Engineer: The target is an HTH gntR-type domain-containing protein from Eggerthellaceae, possibly just one domain of it: MIIRINKMSEDPIYIQIREQIIAAIAQGVLRPGDSLPSVRSLANDLGVNLHTVNKAYAVLRDEGYLIMRGRSGAFVAEPLQESCAKASIAQEQLREKLRILVQEHKALGGSAQTFLSEAETQVAQVYGDPGIAGAKRNVSVLGLDEKGEMLKQERSSSGSLSGVSRLSDKFHSQEG

The starting design is an 80-residue minibinder: MSVYELYDFLMDVDEELTDNKDKMTDEQYKELDDILDEMFNLAQEIYMDPNSPDVDYAYKEVEELYKKFEKLFNEIIESQ

Here is the predicted structure of the unmutated complex.
Amino acid sequence: MIIRINKMSEDPIYIQIREQIIAAIAQGVLRPGDSLPSVRSLANDLGVNLHTVNKAYAVLRDEGYLIMRGRSGAFVAEPLQESCAKASIAQEQLREKLRILVQEHKALGGSAQTFLSEAETQVAQVYGDPGIAGAKRNVSVLGLDEKGEMLKQERSSSGSLSGVSRLSDKFHSQEG
Amino acid sequence: MSVYELYDFLMDVDEELTDNKDKMTDEQYKELDDILDEMFNLAQEIYMDPNSPDVDYAYKEVEELYKKFEKLFNEIIESQ
């Protein structure tokens, strides 16, 4: 696991640490039960204040990504084995965050179709296998109303050619 | 002792260990470094849950680990 701090970012350093640990868990680089570096060791490696790492680990523990085990330090939590109540809380948080993102997208003039297309791209990037023929992008037909489309899944490994960069280009060129 | 005072103390211990690294083998340094990590891990638990009923026990564990650290450190330095 490699964490990189961008001190020029508008995000606080502890948010950057949090985001990268979550990404490592999602990518399978960190697995449930894996140990994390001590707060001291990570702070030294990153050249950041020890309390910045303390705050990141505390947030990650409170959000259910880490558990603390005394002298042994921090470990990646078991996401489904901790409790039914915790799983329910995570589901409700997902629904609320998604609602907020959809509302923001609509308020900025975004369409439902562009939101769903971007969601499909991000799911494919996070859940997909980038090593498998990622250039095959015919899965855009999943937006069609064919019955088999629900079975074909939106997990296209087309880690592609994301519309995100194109959207950035259009937004950047709209200076007028 | 507050958890912030504990962190200040542990950072002073870390500095002393680092300043004397050239007086010990890699194995001796590693053993001391591991004990120090355990103390920092306990300080982190106190920091995260300061009202936990386990806080008093965690402070006692740090004291025990520091006694072990100090004894080993002094033995190493005196064997020079």

Where does it sit?

Analyst: The structures and binding effects here are all computed, and none is measured. The binder's second helix lies across the target's V39, Y57 and M68, while its first helix meets the target's L50, H51 and N54. Acidic binder residues pair with the target's R40, R61 and R71.

Engineer: The first candidate is Y59->F, in the binder's third helix, where the tyrosine has no steady target contact. Would you tag its predicted binding better, worse or a tie?

Analyst: A tie. Phenylalanine makes no steady contact either, so the missing hydroxyl probably matters little to the interface. The starting design remains the running best.

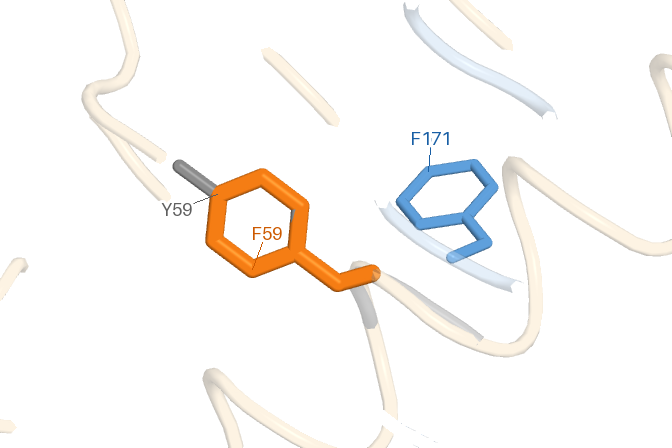
Binder swap Y59->F near target F171, with the old binder overlaid on the new pose; close-ups show old side chains in gray, new ones in orange and target residues in blue. Dashes in these pictures mark polar contacts in a single prediction; the text counts only contacts that most of the models share.

Engineer: The binder's L36, in the second helix, rests against the target's R40. Is L36->E a predicted upgrade over the running best?

Analyst: No, it's a large downgrade, with no reliable bound pose. An acid beside arginine sounds attractive, but leucine may be supporting the arginine's nonpolar stem, and another charge could crowd the binder's nearby D33 and D37.

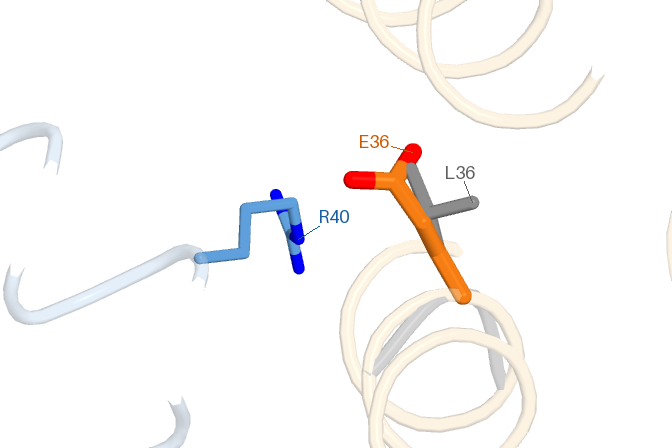
Binder swap L36->E beside target R40, overlaid on the earlier pose.

Engineer: Next is D33->E + D49->E. The binder's D33, in the second helix, has a salt bridge and a backbone hydrogen bond with target R40. Its D49, in a loop, forms a salt bridge with target R61. Which way does predicted affinity move?

Analyst: It stays about level. Both glutamates keep their salt bridges and lie against their arginines. The backbone hydrogen bond goes, and binder D14 now also leans on target R40. Longer acids seem tolerated as a pair, but they aren't carried forward.

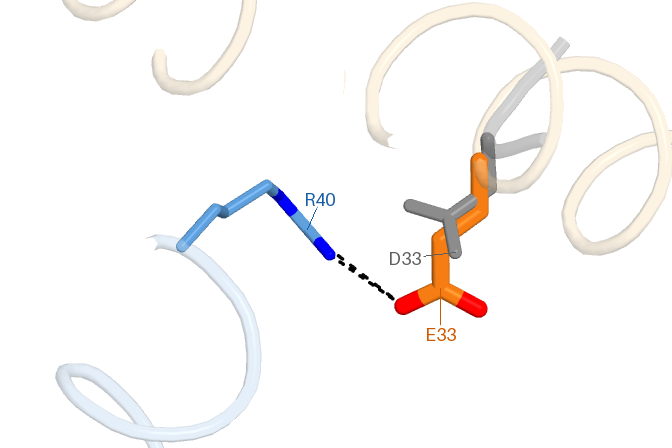
Binder swap D33->E with target R40.

Engineer: The binder's Q44, in the second helix, nestles among the target's V39, Y57 and M68. Does predicted binding survive Q44->R intact?

Analyst: No, it weakens sharply, and the model cannot place the binder with confidence. This pocket is largely nonpolar, so a long, charged side chain probably costs too much to bury.

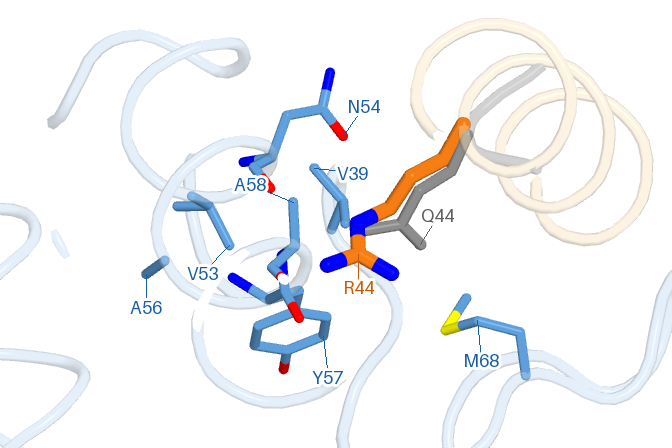
Binder swap Q44->R among target V39, Y57 and M68, overlaid on the earlier pose.

Engineer: On the same helix, binder E38 lies along target R71 and forms a salt bridge with it. Does E38->K weaken or strengthen predicted binding?

Analyst: It weakens it greatly, leaving no dependable pose. Reversing the charge likely turns attraction to that arginine into repulsion.

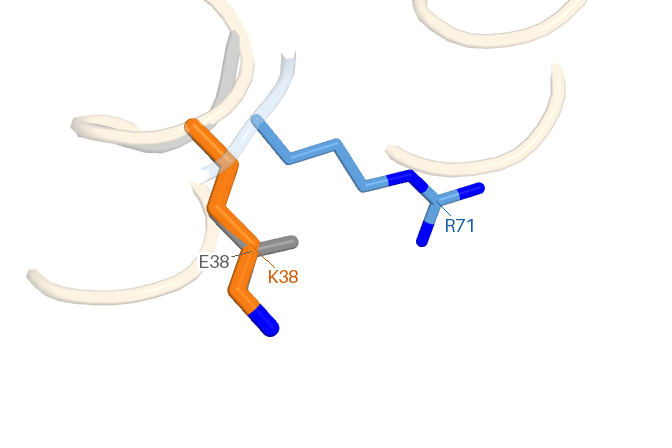
Binder swap E38->K beside target R71, overlaid on the earlier pose.

Engineer: The binder's D14, in the first helix, makes a salt bridge with target R40. How do you tag D14->W: better, worse or a tie?

Analyst: Much worse in the prediction, and no convincing complex emerges. Tryptophan cannot supply the salt bridge, and its bulk may not fit. Either could account for the loss.

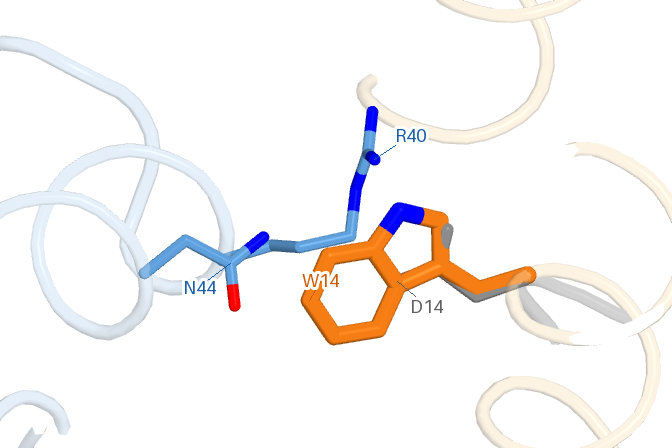
Binder swap D14->W near target R40 and N44, overlaid on the earlier pose.

Engineer: Binder Y4, early in the first helix, only grazes target H51. Is Y4->W expected to be an upgrade?

Analyst: No, it's a steep downgrade, without a trustworthy pose. Such a light contact doesn't explain so large an effect.

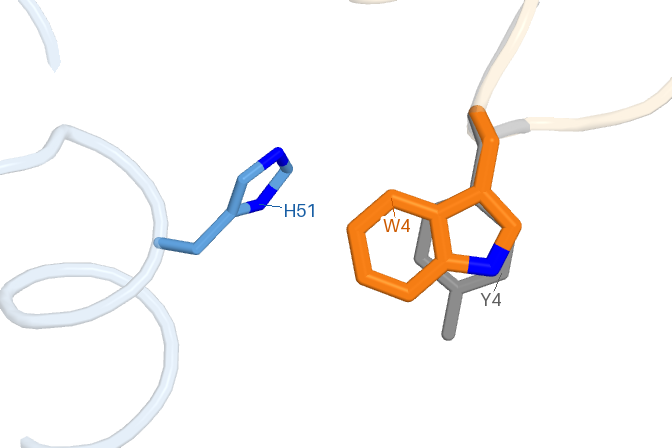
Binder swap Y4->W near target H51, overlaid on the earlier pose.

Engineer: Back to binder E38, with its packing and salt bridge against target R71. Where does E38->D take the predicted affinity?

Analyst: Downward, though less than lysine does. Aspartate keeps both interactions, but the binder's pose shifts. Perhaps the shorter acid reaches the arginine only at a cost to the fit elsewhere, which would make length matter alongside charge.

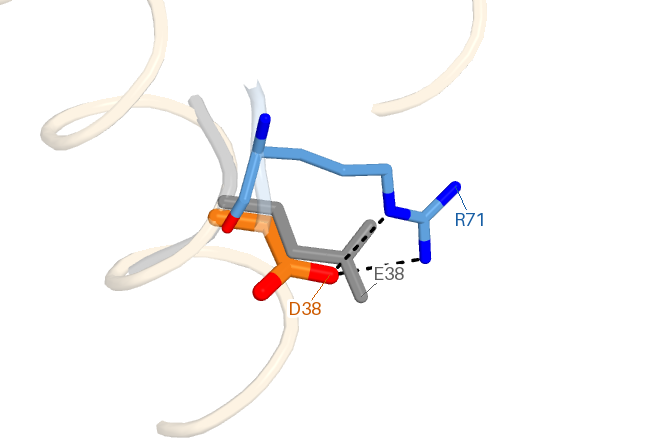
Binder swap E38->D with target R71.

Engineer: The binder's loop residue D49 pairs with target R61. Does modelled binding come through D49->T intact?

Analyst: No, it falls a long way, and the pose becomes uncertain. Threonine cannot form the salt bridge. Since glutamate is tolerated here in the double swap, negative charge looks like the important feature. The starting design is still the running best.

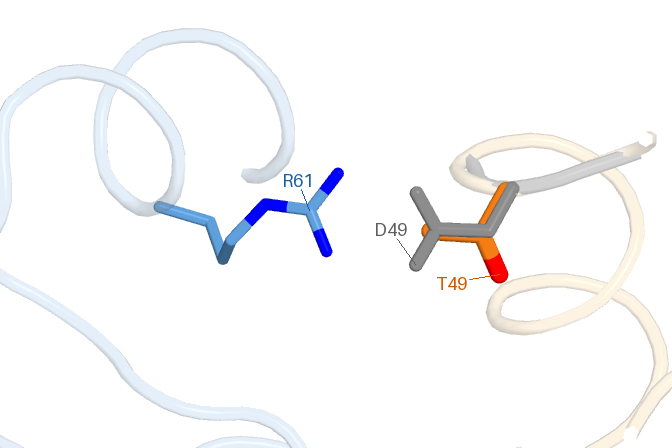
Binder swap D49->T beside target R61, overlaid on the earlier pose.

Engineer: Binder M48, at the end of the second helix, fits against the target's Y57, A58, R61 and M68. Does M48->S strengthen or weaken binding in the model?

Analyst: It weakens it severely, with no well-defined placement. Serine is small and polar, so it probably leaves bare the surface that methionine covers.

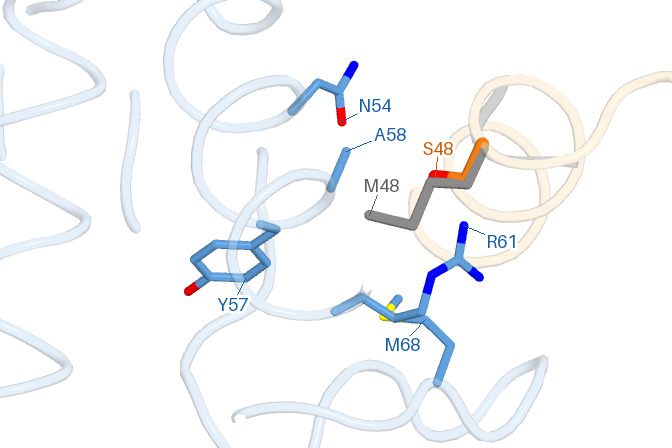
Binder swap M48->S near target Y57, A58, R61 and M68, overlaid on the earlier pose.

Engineer: Take M48->F, where the methionine fills that same patch. Is the prediction better, worse or a tie?

Analyst: Worse, though milder than serine. Phenylalanine touches the same target residues, but the pose moves. The patch seems to need nonpolar bulk that can bend to fit, which methionine offers more readily than a rigid ring.

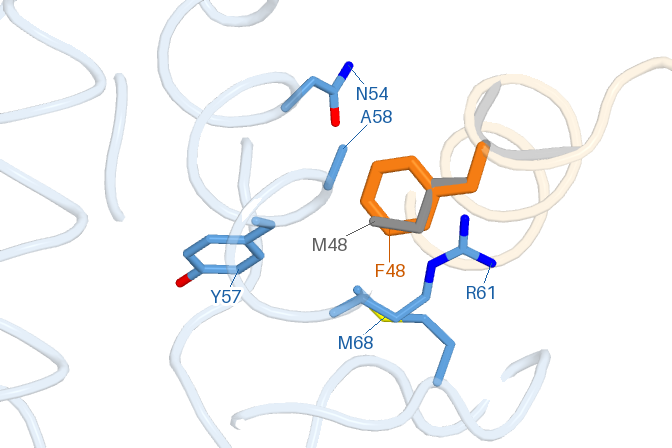
Binder swap M48->F near target Y57, A58, R61 and M68, with the old binder overlaid on the new pose.

Engineer: Binder Y7, in the first helix, sits against target L50 and H51 and hydrogen-bonds to target N54. Is Y7->F a predicted upgrade over the running best?

Analyst: Yes, it's an upgrade, and it becomes the running best. The hydrogen bond is gone, but the ring now packs against the target's N54 as well as L50 and H51. The pose shifts, and binder D14 settles against target R40. A partly buried hydroxyl must repay the cost of leaving water, and this one may not.

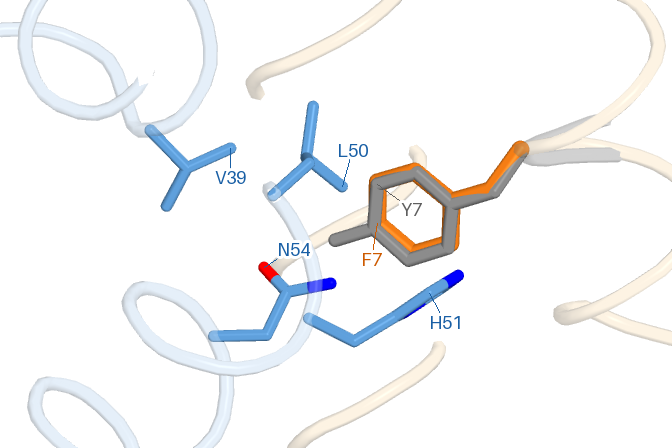
Binder swap Y7->F near target V39, L50, H51 and N54, with the old binder overlaid on the new pose.

Engineer: On top of that comes E16->V + D33->E. Binder E16, in the first helix, has no steady target contact, while D33 has its salt bridge and backbone hydrogen bond to target R40. Which direction does predicted affinity move?

Analyst: Upward, so both swaps join the running best. Binder V16 meets target L161, and binder F9 and V13 now reach target V164. Binder E33 keeps the salt bridge and trades the hydrogen bond for packing, while D37 gains packing against target S38. The new nonpolar contacts are a plausible cause, particularly as the earlier pair containing D33->E ties. Still, neither swap appears alone, so the credit belongs to the pair.

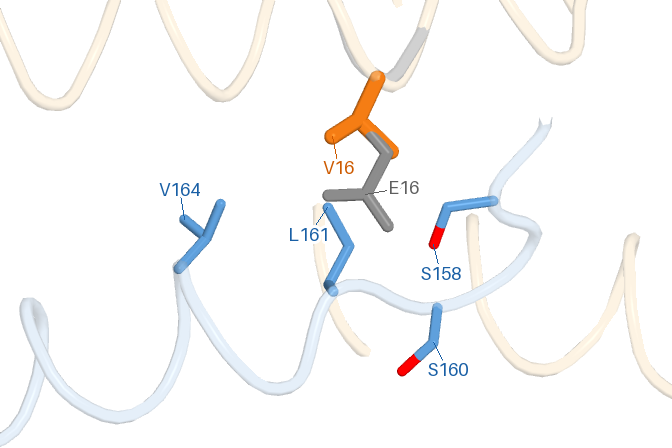
Binder swap E16->V near target S158, S160, L161 and V164.

Engineer: In this running best, the binder's terminal M1 touches target F171 and Q174, with a backbone hydrogen bond to Q174. Does predicted binding survive M1->P?

Analyst: Yes, essentially intact. Proline touches the same residues without the hydrogen bond, suggesting that bond contributes little. With no gain, methionine stays.

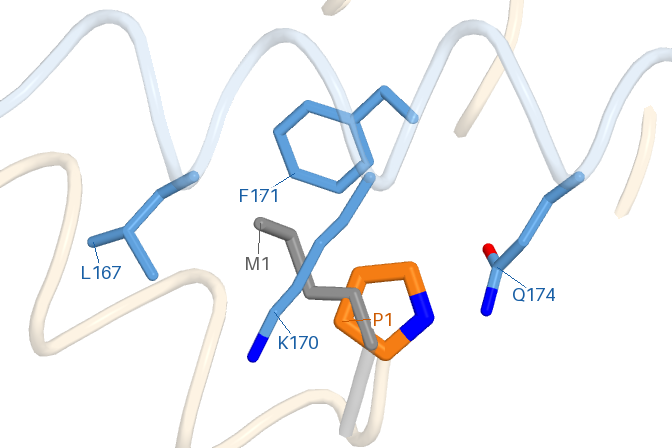
Binder swap M1->P near target L167, K170, F171 and Q174.

Engineer: Binder D12, in the first helix, lies against target V164. Does D12->E weaken or strengthen predicted binding?

Analyst: Neither; it holds about steady. Glutamate only brushes that valine, and binder M1 loses its contact with target F171. These contacts appear to be peripheral, and the swap isn't kept.

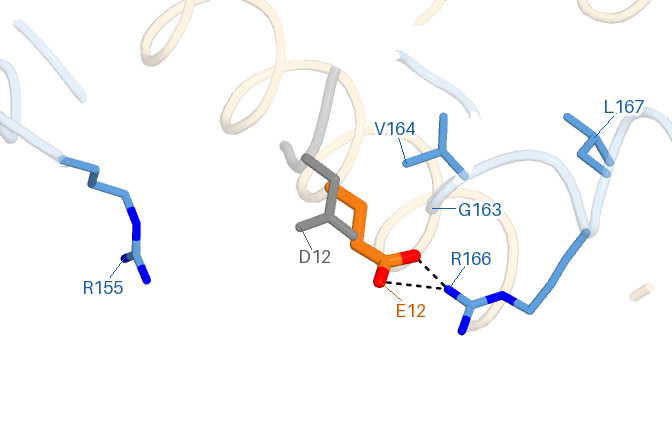
Binder swap D12->E near target R155, V164, R166 and L167.

Engineer: Binder I77, late in the third helix, hardly reaches target G159. Do you tag I77->K better, worse or a tie?

Analyst: A predicted tie. Lysine makes equally faint contact, and its charge can presumably stay in water. The running best is unchanged.

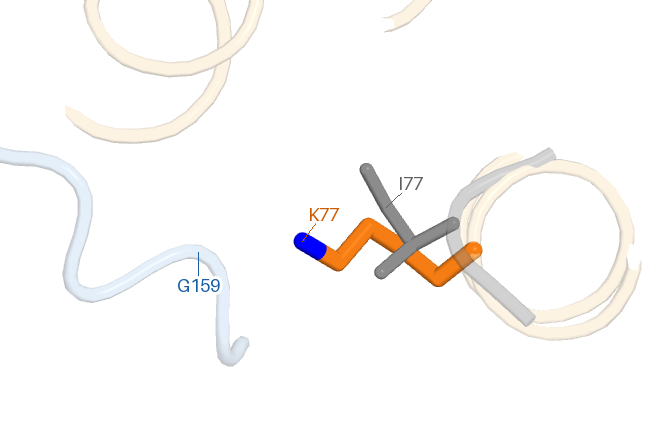
Binder swap I77->K near target G159.

Engineer: Return to binder Q44, in the pocket of target V39, Y57 and M68. Is Q44->L an upgrade for predicted binding?

Analyst: Yes, and it becomes the running best. Leucine keeps those contacts and adds target N54, while binder F40 now touches target V39. Leucine is close to glutamine in size but has no polar amide to bury. Together with the arginine result, that suggests a pocket suited to a medium-sized hydrophobic side chain.

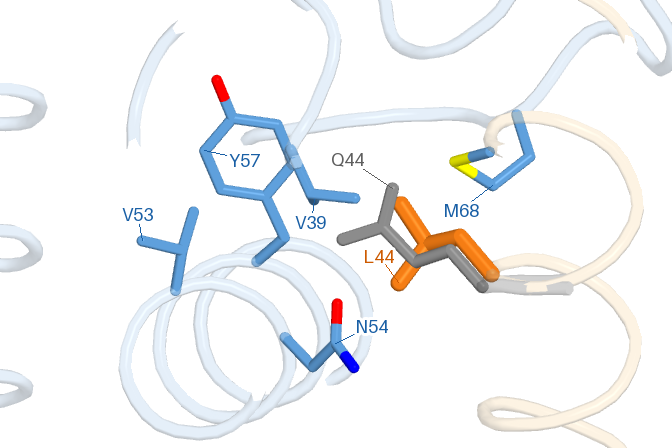
Binder swap Q44->L among target V39, V53, N54, Y57 and M68.

Engineer: Which design comes out best overall?

Analyst: The one carrying Y7->F + E16->V + D33->E + Q44->L. It is predicted to bind far better than the start, and its modelled interface is confident. Its sequence is: MSVYELFDFLMDVDEVLTDNKDKMTDEQYKELEDILDEMFNLALEIYMDPNSPDVDYAYKEVEELYKKFEKLFNEIIESQ

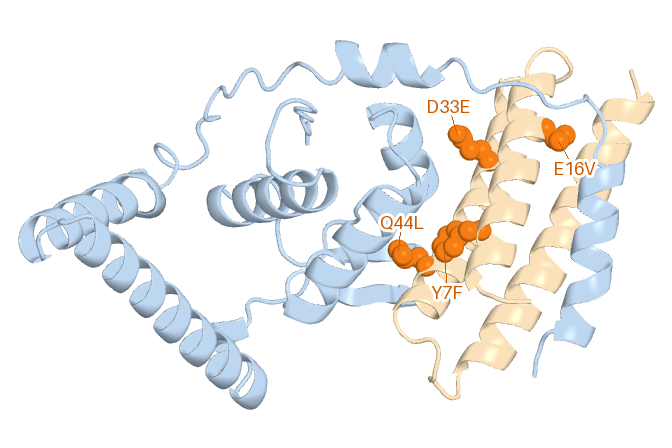
The whole final complex, with the target in pale blue, the binder in pale orange and side chains that differ from the start as orange spheres.

Engineer: So what does this target want from a binder?

Analyst: The predictions favor a close-fitting nonpolar center. That means leucine at binder position 44, against target V39, Y57 and M68, flexible methionine at 48, and phenylalanine at 7, against target L50, H51 and N54.

Around that center, they favor acids facing the target's arginines. Binder positions 14, 33 and 37 serve R40, with L36 providing nonpolar support. Position 38 serves R71, preferably with glutamate, and position 49 serves R61.

The target's L161 and V164 offer a further nonpolar patch, covered by binder F9, V13, V16 and third-helix residues such as Y66 and F69, though the evidence for V16 is shared with E33. Binder positions 1, 12, 59 and 77 tolerate the swaps tried there.

The predictions argue against removing or reversing the negative charge at binder positions 14, 38 and 49, putting glutamate at 36 or arginine at 44, replacing M48 with something small or rigid, and placing tryptophan at 4.